# An antibody Fv against NADH dehydrogenase subunit E

The starting design is an antibody Fv that sits across a largely helical surface of NADH dehydrogenase subunit E from Rhodobacterales.

Target: MIRHLAYPALIALMAAPASAAPITEDPEIKSVMIENMIVTELTSLCPGLAPRTRQVNAQAKSMLARITEKGYGADEVQALQDPAYLAELSRESDAFFAANGVEKRNTEAMCAFGKAQIAARSPLGKLMKNR

Starting design: VH: QVQLVQSGAEVKKPGASVKVSCKASGYTLPDDEFHWVRQAPGQGLEWMGRIYYNNGRTKYAPRLQDRVTMTRDTSTSTVYMELSSLRSEDTAVYYCARYIPLFFSFYWGQGTTVTVSS VL: DVVMTQSPLSLPVTLGQPASISCKSSQSRLDEDEEAQIHWFQQRPGQSPRRLIYKDFSPFSGVPDRFSGSGSGTDFTLKISRVEAEDVGVYYCMQALGDLVTFGQGTRLEIK

Predicted complex (target, then binder):
Amino acid sequence: MIRHLAYPALIALMAAPASAAPITEDPEIKSVMIENMIVTELTSLCPGLAPRTRQVNAQAKSMLARITEKGYGADEVQALQDPAYLAELSRESDAFFAANGVEKRNTEAMCAFGKAQIAARSPLGKLMKNR
Amino acid sequence: QVQLVQSGAEVKKPGASVKVSCKASGYTLPDDEFHWVRQAPGQGLEWMGRIYYNNGRTKYAPRLQDRVTMTRDTSTSTVYMELSSLRSEDTAVYYCARYIPLFFSFYWGQGTTVTVSS
Amino acid sequence: DVVMTQSPLSLPVTLGQPASISCKSSQSRLDEDEEAQIHWFQQRPGQSPRRLIYKDFSPFSGVPDRFSGSGSGTDFTLKISRVEAEDVGVYYCMQALGDLVTFGQGTRLEIK
């Protein structure tokens, strides 16, 4: 009769996964939100620009899938409406336009910038088209 | 919890104007769109137009574009719809609706009854 | 002018039975890089509309799984797999196309 020595199961106390970081700290979610805000600014302001709605919606759906994969629910998603977070997104959008030499109140400059992004096939330009 | 609170009911005479307010609680996302939609008694929904909250740009339904004005006040998180040269057929419930594109989500105000009668 | 046509306009349904509402656009001039932006709303008696589904998908909405949407091109459908008493109301489709938005006429769902 061969006795198998049962190795005591090392209950790996897998540390409970650390609580997910606040949704407002996720850089990929933040990047999508800023990029969508910039596309909306350009396409709502400039009559010669339009969003590529299939591409824009695909990006939004991918972000929503990431939110679900990270275990965020409706309560956590509500934090994306926090005034401090939204002010941060606005500051980063303003910094983006400034870094590109574009004054947001100048419609001509905004249109020219959007058209240049399309021509360059930049990540932002792939979300827009000439109308 | 997103809430839209509209101003109270209005009774107006033909030829007057009405301005309806819609206050958003919980602050708005930068890419939010605010739509105005009306519903005449016993009728369906009619889109009036939209305003982009962050830059104030508007688009109006062609049937109404010469009589409707939409504005916003970011200091109070409030959007407005003004309809001029009122007619009896403008009698309706007027809704504001907030669209959040990234979440494919609409949120509706409680509605404002505007009655136009002589 | 784009017209959104719903059918039927009146839909009596027995509790627990399926319901189907059709919405057709009079025009679909979508480039390959565009997608029809179709929304479905429910308006219960005496209430404001509430959103149900964007096209075939309803993120973070709290809408019961018995509601589903489908369609492409000019033809879109809202389905309720098992109608409940709380489903009584008027259902609207809405299309955003270019800068303009158009509602269907509405479908009044009633319990037989």
């Amino acid at each position: 009769m061969i006795r198998h020595l049962a190795y005591p199961a090392l209950i790996a106390l897998m540390a409970a996964p650390a609580s997910a970081a606040p949704i407002t700290e996720d850089p990929e979610i933040k990047s999508v939100m800023i990029e969508n805000m910039i596309v909306t600014e350009l396409t709502s302001l400039c009559p010669g620009l339009a969003p590529r709605t299939r591409q824009v919606n695909a990006q939004a759906k991918s972000m929503l899938a990431r939110i679900t994969e990270k275990g965020y629910g409706a309560d956590e998603v509500q934090a994306l409406q926090d005034p401090a977070y939204l002010a941060e997104l606005s500051r980063e959008s303003d910094a983006f336009f400034a870094a590109n030499g574009v004054e947001k109140r100048n419609t001509e400059a905004m249109c020219a910038f959007g058209k240049a992004q399309i021509a360059a096939r930049s990540p932002l330009g792939k979300l827009m088209k000439n109308r | 919890q997103v809430q839209l609170v509209q101003s109270g009911a209005e009774v107006k005479k033909p030829g007057a104007s009405v301005k309806v307010s819609c206050k958003a609680s919980g602050y708005t996302l930068p890419d939010d769109e605010f739509h105005w939609v009306r519903q005449a008694p016993g009728q369906g929904l009619e889109w009036m137009g939209r305003i982009y909250y962050n830059n104030g740009r508007t688009k109006y339904a062609p049937r109404l574009q010469d009589r409707v004005t939409m504005t916003r006040d970011t200091s109070t998180s409030t959007v407005y719809m003004e309809l001029s040269s009122l007619r009896s057929e403008d009698t309706a419930v007027y809704y504001c609706a907030r669209y959040i594109p990234l979440f494919f989500s609409f949120y509706w105000g409680q509605g404002t009854t505007v009655t136009v009668s002589s | 002018d784009v017209v959104m046509t719903q059918s039927p306009l009146s839909l009596p349904v027995t509790l627990g039975q399926p319901a189907s509402i059709s919405c057709k656009s009079s025009q679909s001039r979508l480039d390959e890089d565009e997608e029809a932006q179709i929304h479905w709303f429910q308006q219960r008696p005496g209430q404001s509309p509430r959103r149900l589904i964007y096209k075939d998908f309803s993120p973070f909405s709290g809408v019961p799984d018995r509601f589903s949407g489908s369609g492409s091109g000019t033809d879109f459908t809202l389905k309720i797999s098992r109608v409940e008493a709380e489903d009584v109301g008027v259902y609207y489709c809405m299309q955003a196309l270019g800068d303009l938005v158009t509602f269907g006429q509405g479908t009044r769902l009633e319990i037989k």

Every structure and every change in binding here is computed, not measured. Numbering runs sequentially along each chain, and binder residues are marked heavy or light.

The heavy-chain loops cover the target from Met33 to Leu45 and extend to Ala60, Leu80 and Leu86. The acidic CDR-L1 loop faces target Arg52, Arg54 and Lys129, while CDR-L2 lies over target Leu64 and Val77. This design is the first lead.

## 1. Light Tyr54Gln

With light Tyr54Gln in place, the target is predicted to be engaged worse than by the current lead. This framework tyrosine hydrogen-bonds to target Asn57. Glutamine, though polar, finds no lasting partner, probably because its reach is shorter.

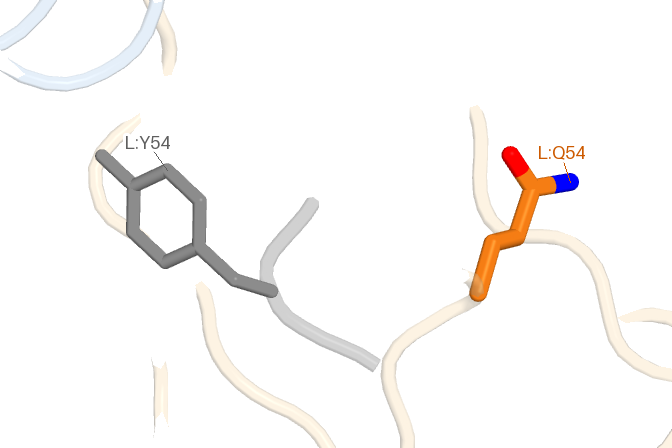
Light Tyr54Gln, with the old side chain (gray) overlaid on the pose of the new (orange) and no target residue (blue in close-ups) near enough to draw. Only one of the repeated predictions is pictured each time, with dashes for its possible hydrogen bonds; only those that persist from model to model count as bonds in the text.

## 2. Light Asp33Asn

The binder with light Asp33Asn should, by prediction, bind far less avidly than the current lead. The CDR-L1 aspartate forms a salt bridge with target Arg52, and its backbone pairs with that of target Thr53 and Arg54. Asparagine keeps the shape without the charge, which suggests that the charge matters, but the variant cannot be placed reliably enough to show how.

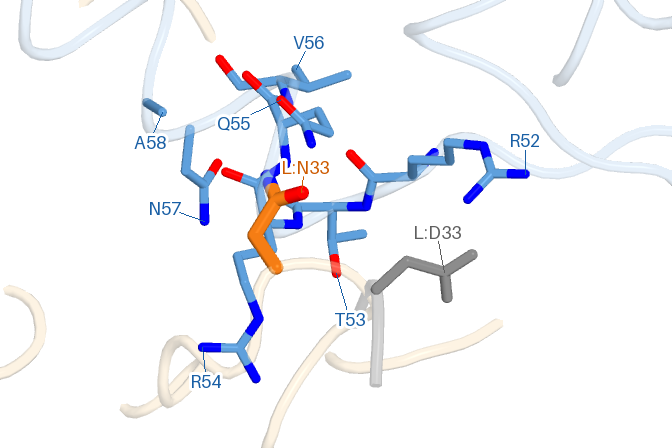
Light Asp33Asn laid onto the earlier pose, beside target Arg52, Thr53 and Arg54.

## 3. Light Phe60Ile

For light Phe60Ile, the model expects binding to fall. The CDR-L2 ring rests on target Leu64, Ile67, Gly73 and Val77. Isoleucine only grazes Leu64 and Val77, and the pose shifts, so being hydrophobic appears insufficient here.

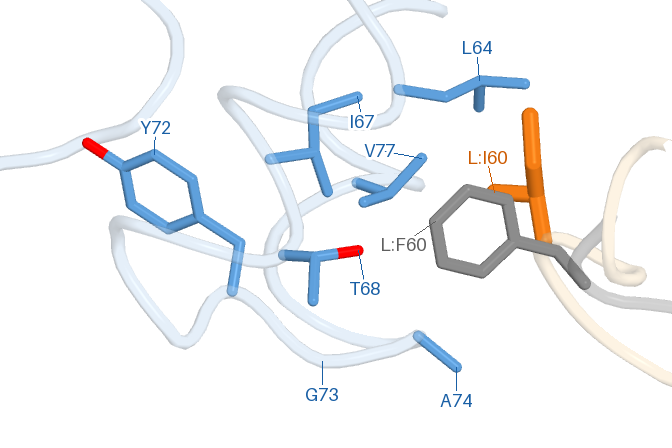
Light Phe60Ile with target Leu64, Ile67, Gly73 and Val77.

## 4. Light Phe60Val

It seems from the prediction that light Phe60Val, when placed in the current lead, is strongly unfavorable to binding. Valine is smaller still and may fail to reach the patch that the ring covers, although no dependable pose is available to confirm this.

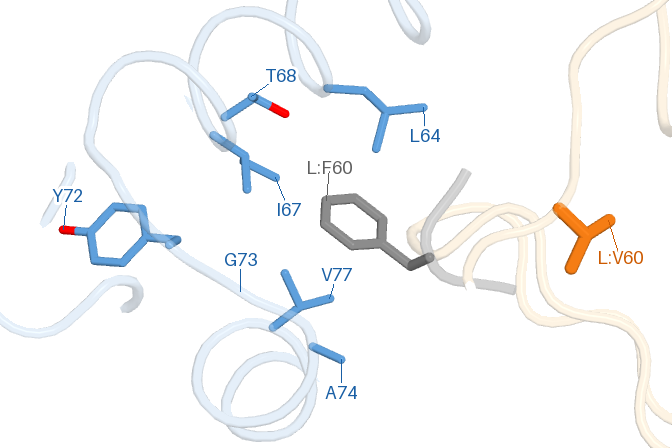
Light Phe60Val laid onto the earlier pose, near target Leu64, Ile67 and Val77.

## 5. Light Phe60Leu

Applied to the current lead, light Phe60Leu is predicted to be roughly binding-neutral. Of the ring's partners, leucine retains only target Val77, so breadth of contact does not explain the result. Shape may: isoleucine and valine branch at the beta carbon, whereas leucine and phenylalanine carry their bulk farther out. The lead keeps phenylalanine.

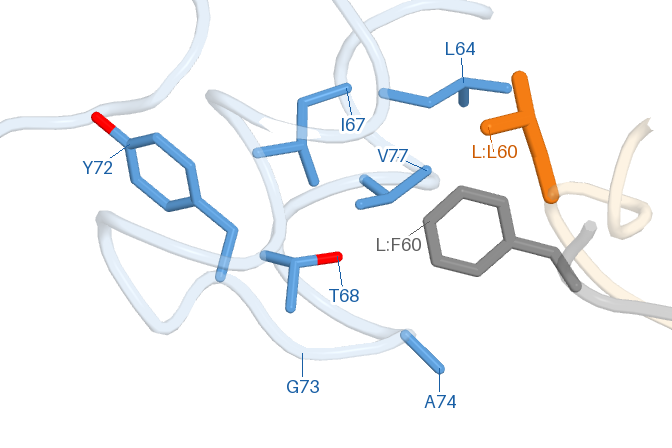
Light Phe60Leu with target Leu64, Ile67 and Val77.

## 6. Heavy Phe104Pro

Heavy Phe104Pro pushes predicted binding downward. The CDR-H3 phenylalanine lies against target Asn57 and Ala60, while proline holds no steady contact. The missing ring and a more constrained backbone could both contribute.

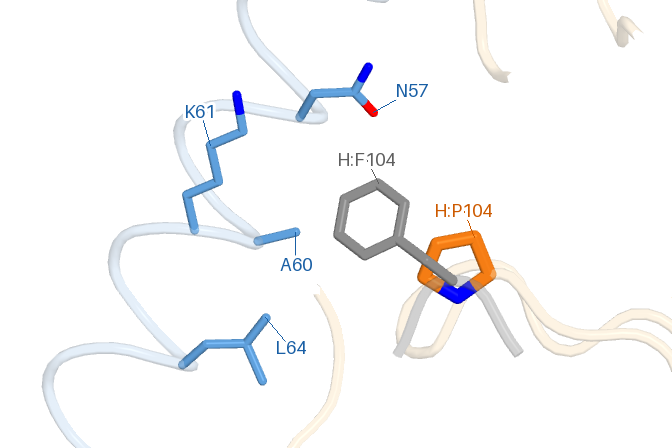
Heavy Phe104Pro with target Asn57, Ala60, Lys61 and Leu64.

## 7. Heavy Tyr52His

With heavy Tyr52His in place, the target is expected to be engaged about as well as by the current lead. The CDR-H2 tyrosine touches target Thr40 and Ser44, and histidine keeps only Ser44. Elsewhere, light Glu35 gains a salt bridge to target Lys61. The mutation is not retained.

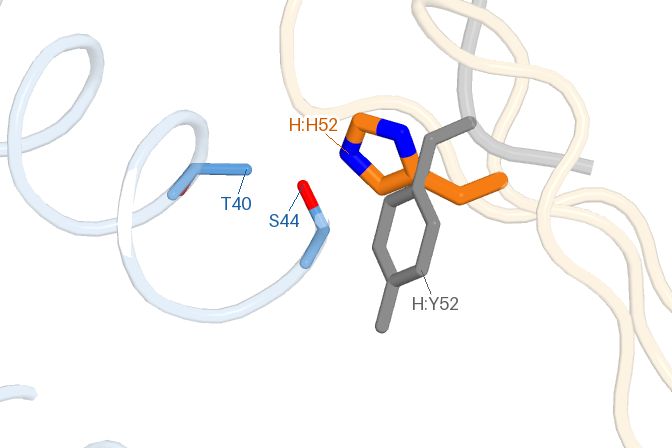
Heavy Tyr52His with target Thr40 and Ser44.

## 8. Light Glu34Thr

The binder with light Glu34Thr is expected to bind more avidly than the current lead. The CDR-L1 glutamate makes a salt bridge with target Lys129 and a backbone hydrogen bond to target Arg54. Threonine replaces these with a hydrogen bond to Lys129, an exchange that hardly explains a gain.

The benefit may lie in the wider fit: heavy Arg57, Pro101 and Phe103 now meet target Pro47, Thr40 and Leu86 respectively, although some other packing is lost. This variant becomes the current lead.

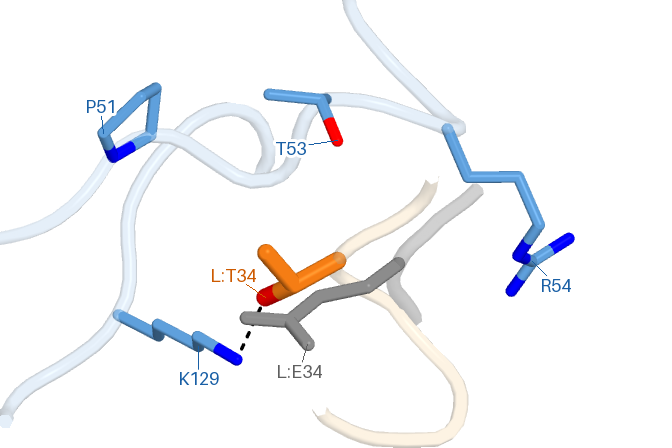
Light Glu34Thr with target Pro51, Thr53, Arg54 and Lys129.

## 9. Heavy Phe103Ile

For heavy Phe103Ile, the model expects binding roughly to hold. The CDR-H3 ring nestles among target Met33, Leu80, Gln81 and Leu86, and isoleucine keeps only Gln81. New contacts may compensate, including a hydrogen bond from light Arg51 to target Gln81. The lead is unchanged.

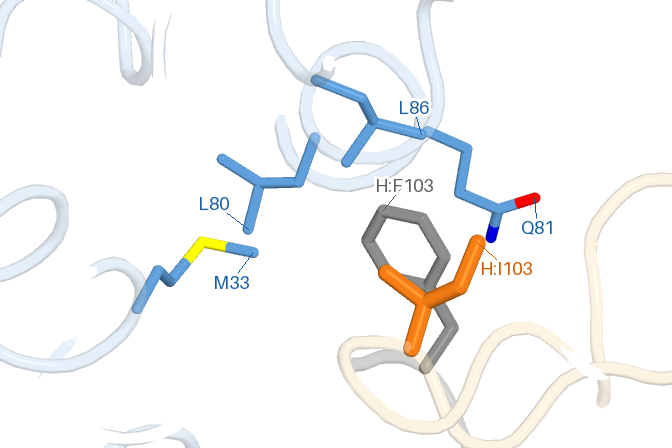
Heavy Phe103Ile with target Met33, Leu80, Gln81 and Leu86.

## 10. Heavy Leu29His

In the model, heavy Leu29His seems unfavorable to binding when placed in the current lead. The CDR-H1 leucine leans on target Leu86. Histidine keeps that contact and adds target Met37, but its polar ring may suit these nonpolar neighbors poorly. Heavy Pro30, Pro101 and Phe103 also lose some packing.

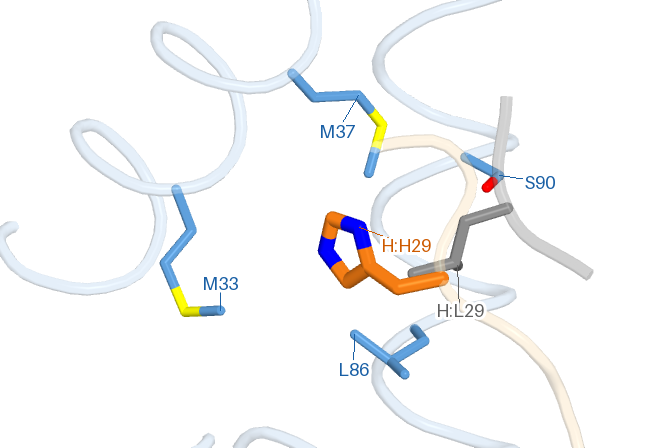
Heavy Leu29His with target Met33, Met37, Leu86 and Ser90.

## 11. Light Tyr54Ala

Applied to the current lead, light Tyr54Ala is predicted to disfavor binding. Alanine gives up the hydrogen bond to target Asn57, and a new one from light Gln37 to the same residue apparently fails to compensate. Together with step 1, this suggests that the long, rigid tyrosine is hard to replace.

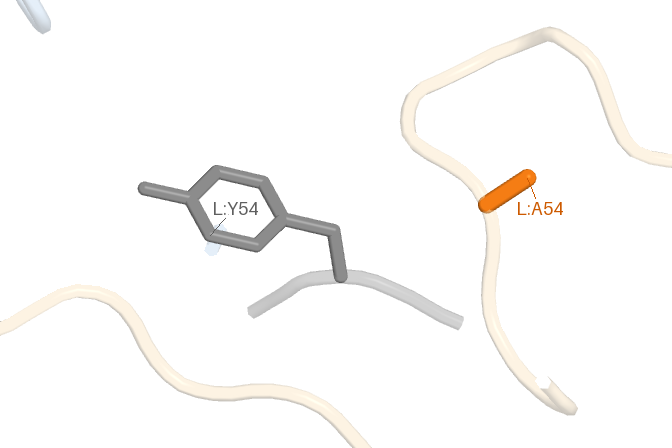
Light Tyr54Ala, with the old binder laid onto the new pose and no target residue close enough to draw.

## 12. Heavy Tyr52Gly

Heavy Tyr52Gly basically pushes predicted binding neither up nor down. Contact with target Ser44 disappears and the pose shifts, with packing lost at target Met37 and Leu45 and gained at Asn57. As in step 7, the tyrosine looks dispensable, though the lead retains it.

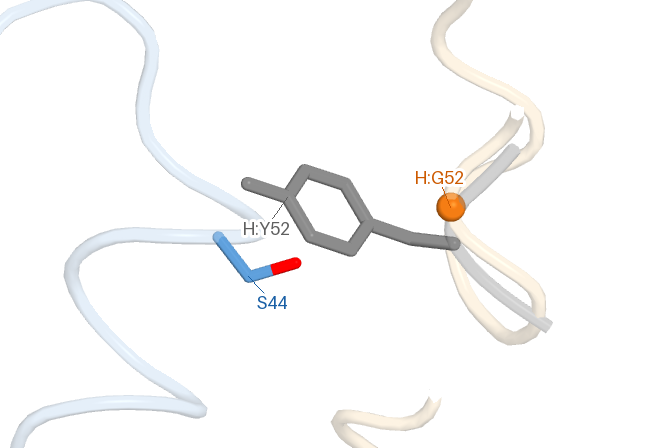
Heavy Tyr52Gly with target Ser44.

## 13. Light Asp31His

With light Asp31His in place, the target is predicted to be engaged far worse than by the current lead. The CDR-L1 aspartate forms a salt bridge with target Lys129, whereas histidine merely brushes target Arg54. The pose moves and heavy-chain contacts rearrange, suggesting that this charge pair helps position the whole Fv.

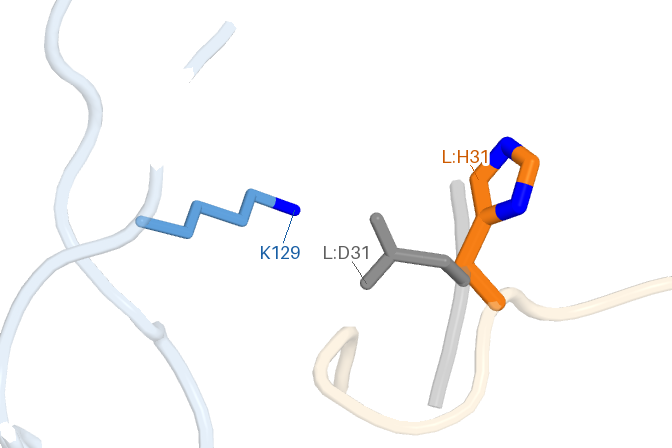
Light Asp31His with target Lys129.

## 14. Heavy Asn55Ser

The binder with heavy Asn55Ser should, according to the model, bind more avidly than the current lead. The CDR-H2 asparagine hydrogen-bonds to target Ser44 and touches Leu45. Serine stays against Leu45 and bonds to the backbone of Ser44.

The smaller side chain may let its neighbors settle: heavy Asn54 and Asp31 gain hydrogen bonds to target Ser44 and Thr40 respectively, although heavy Arg57 leaves target Leu45. The mutation joins light Glu34Thr in the current lead.

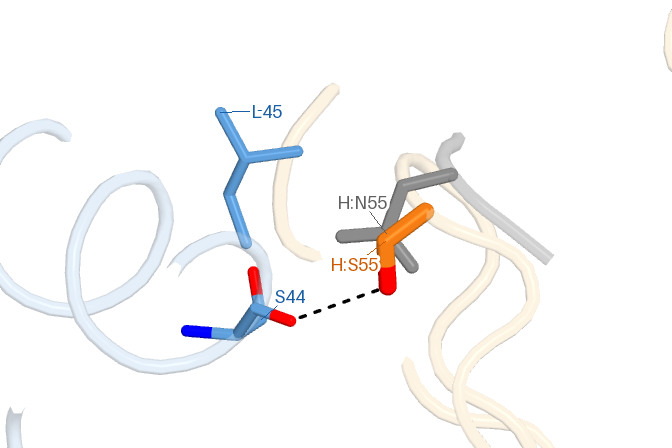
Heavy Asn55Ser with target Ser44 and Leu45.

## 15. Light Asp33Leu

For light Asp33Leu, the model expects binding to fall steeply. Leucine loses both the salt bridge to target Arg52 and the backbone pairing, leaving a glancing touch on target Arg54. Heavy Ser55 and Arg57 lose hydrogen bonds as well. With step 2, this points to a need for negative charge here.

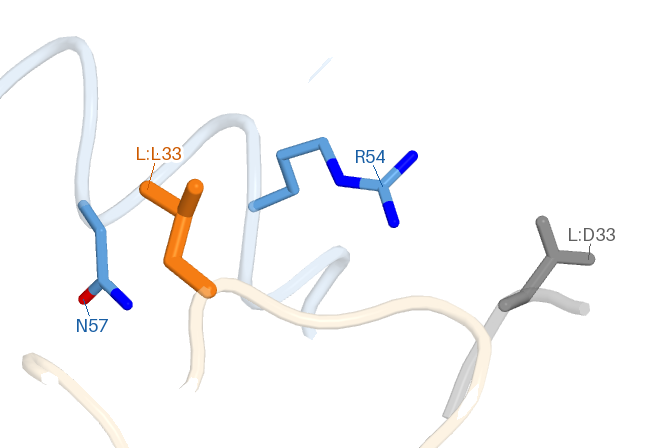
Light Asp33Leu, with the old binder laid onto the new pose, near target Arg54 and Asn57.

## 16. Heavy Leu102Pro

It seems that heavy Leu102Pro, placed in the current lead, is unfavorable to predicted binding. The CDR-H3 leucine spans target Met33, Asn36 and Met37. Proline no longer reaches Met37, and heavy Asp31 loses its hydrogen bond to target Thr40 and its contact with Glu41. Shorter reach or an altered loop shape may be responsible.

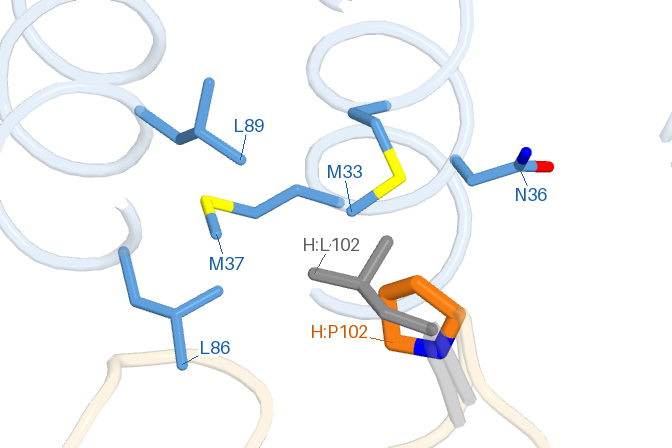
Heavy Leu102Pro with target Met33, Asn36 and Met37.

## What the target asks of a binder

The best design of the series carries light Glu34Thr and heavy Asn55Ser. Its interface is modeled with confidence, and it is predicted to bind far better than the start.

Final design: VH: QVQLVQSGAEVKKPGASVKVSCKASGYTLPDDEFHWVRQAPGQGLEWMGRIYYNSGRTKYAPRLQDRVTMTRDTSTSTVYMELSSLRSEDTAVYYCARYIPLFFSFYWGQGTTVTVSS VL: DVVMTQSPLSLPVTLGQPASISCKSSQSRLDEDTEAQIHWFQQRPGQSPRRLIYKDFSPFSGVPDRFSGSGSGTDFTLKISRVEAEDVGVYYCMQALGDLVTFGQGTRLEIK

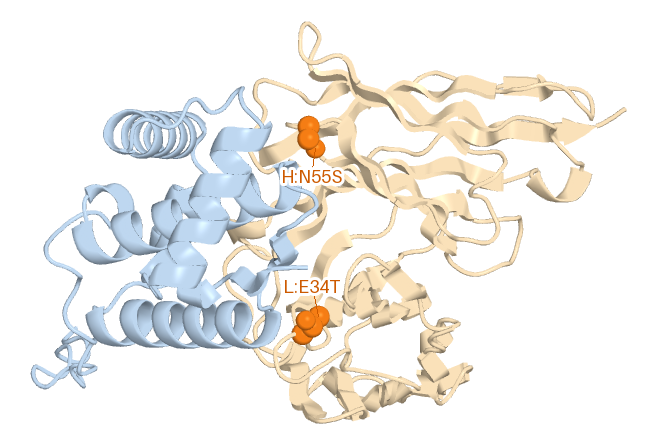
The whole final complex, with the target pale blue, the binder pale orange, and light Thr34 and heavy Ser55 as orange spheres.

The predictions favor negative charge at light 31 and 33, facing target Lys129 and Arg52. Not every salt bridge is worth keeping, however: threonine does better than glutamate at light 34. They also favor a small serine at heavy 55 beside target Ser44, and tyrosine at light 54 to reach target Asn57.

For nonpolar packing, they favor leucine at heavy 29 and 102, against target Leu86 and the Met33 to Met37 stretch, phenylalanine at heavy 104 over target Ala60, and phenylalanine or leucine at light 60 by target Val77. Heavy 52 tolerates histidine or glycine, and heavy 103 accepts isoleucine. They argue against neutralizing either of those light-chain aspartates, shortening light 54, beta branching at light 60, histidine at heavy 29, and proline at heavy 102 or 104.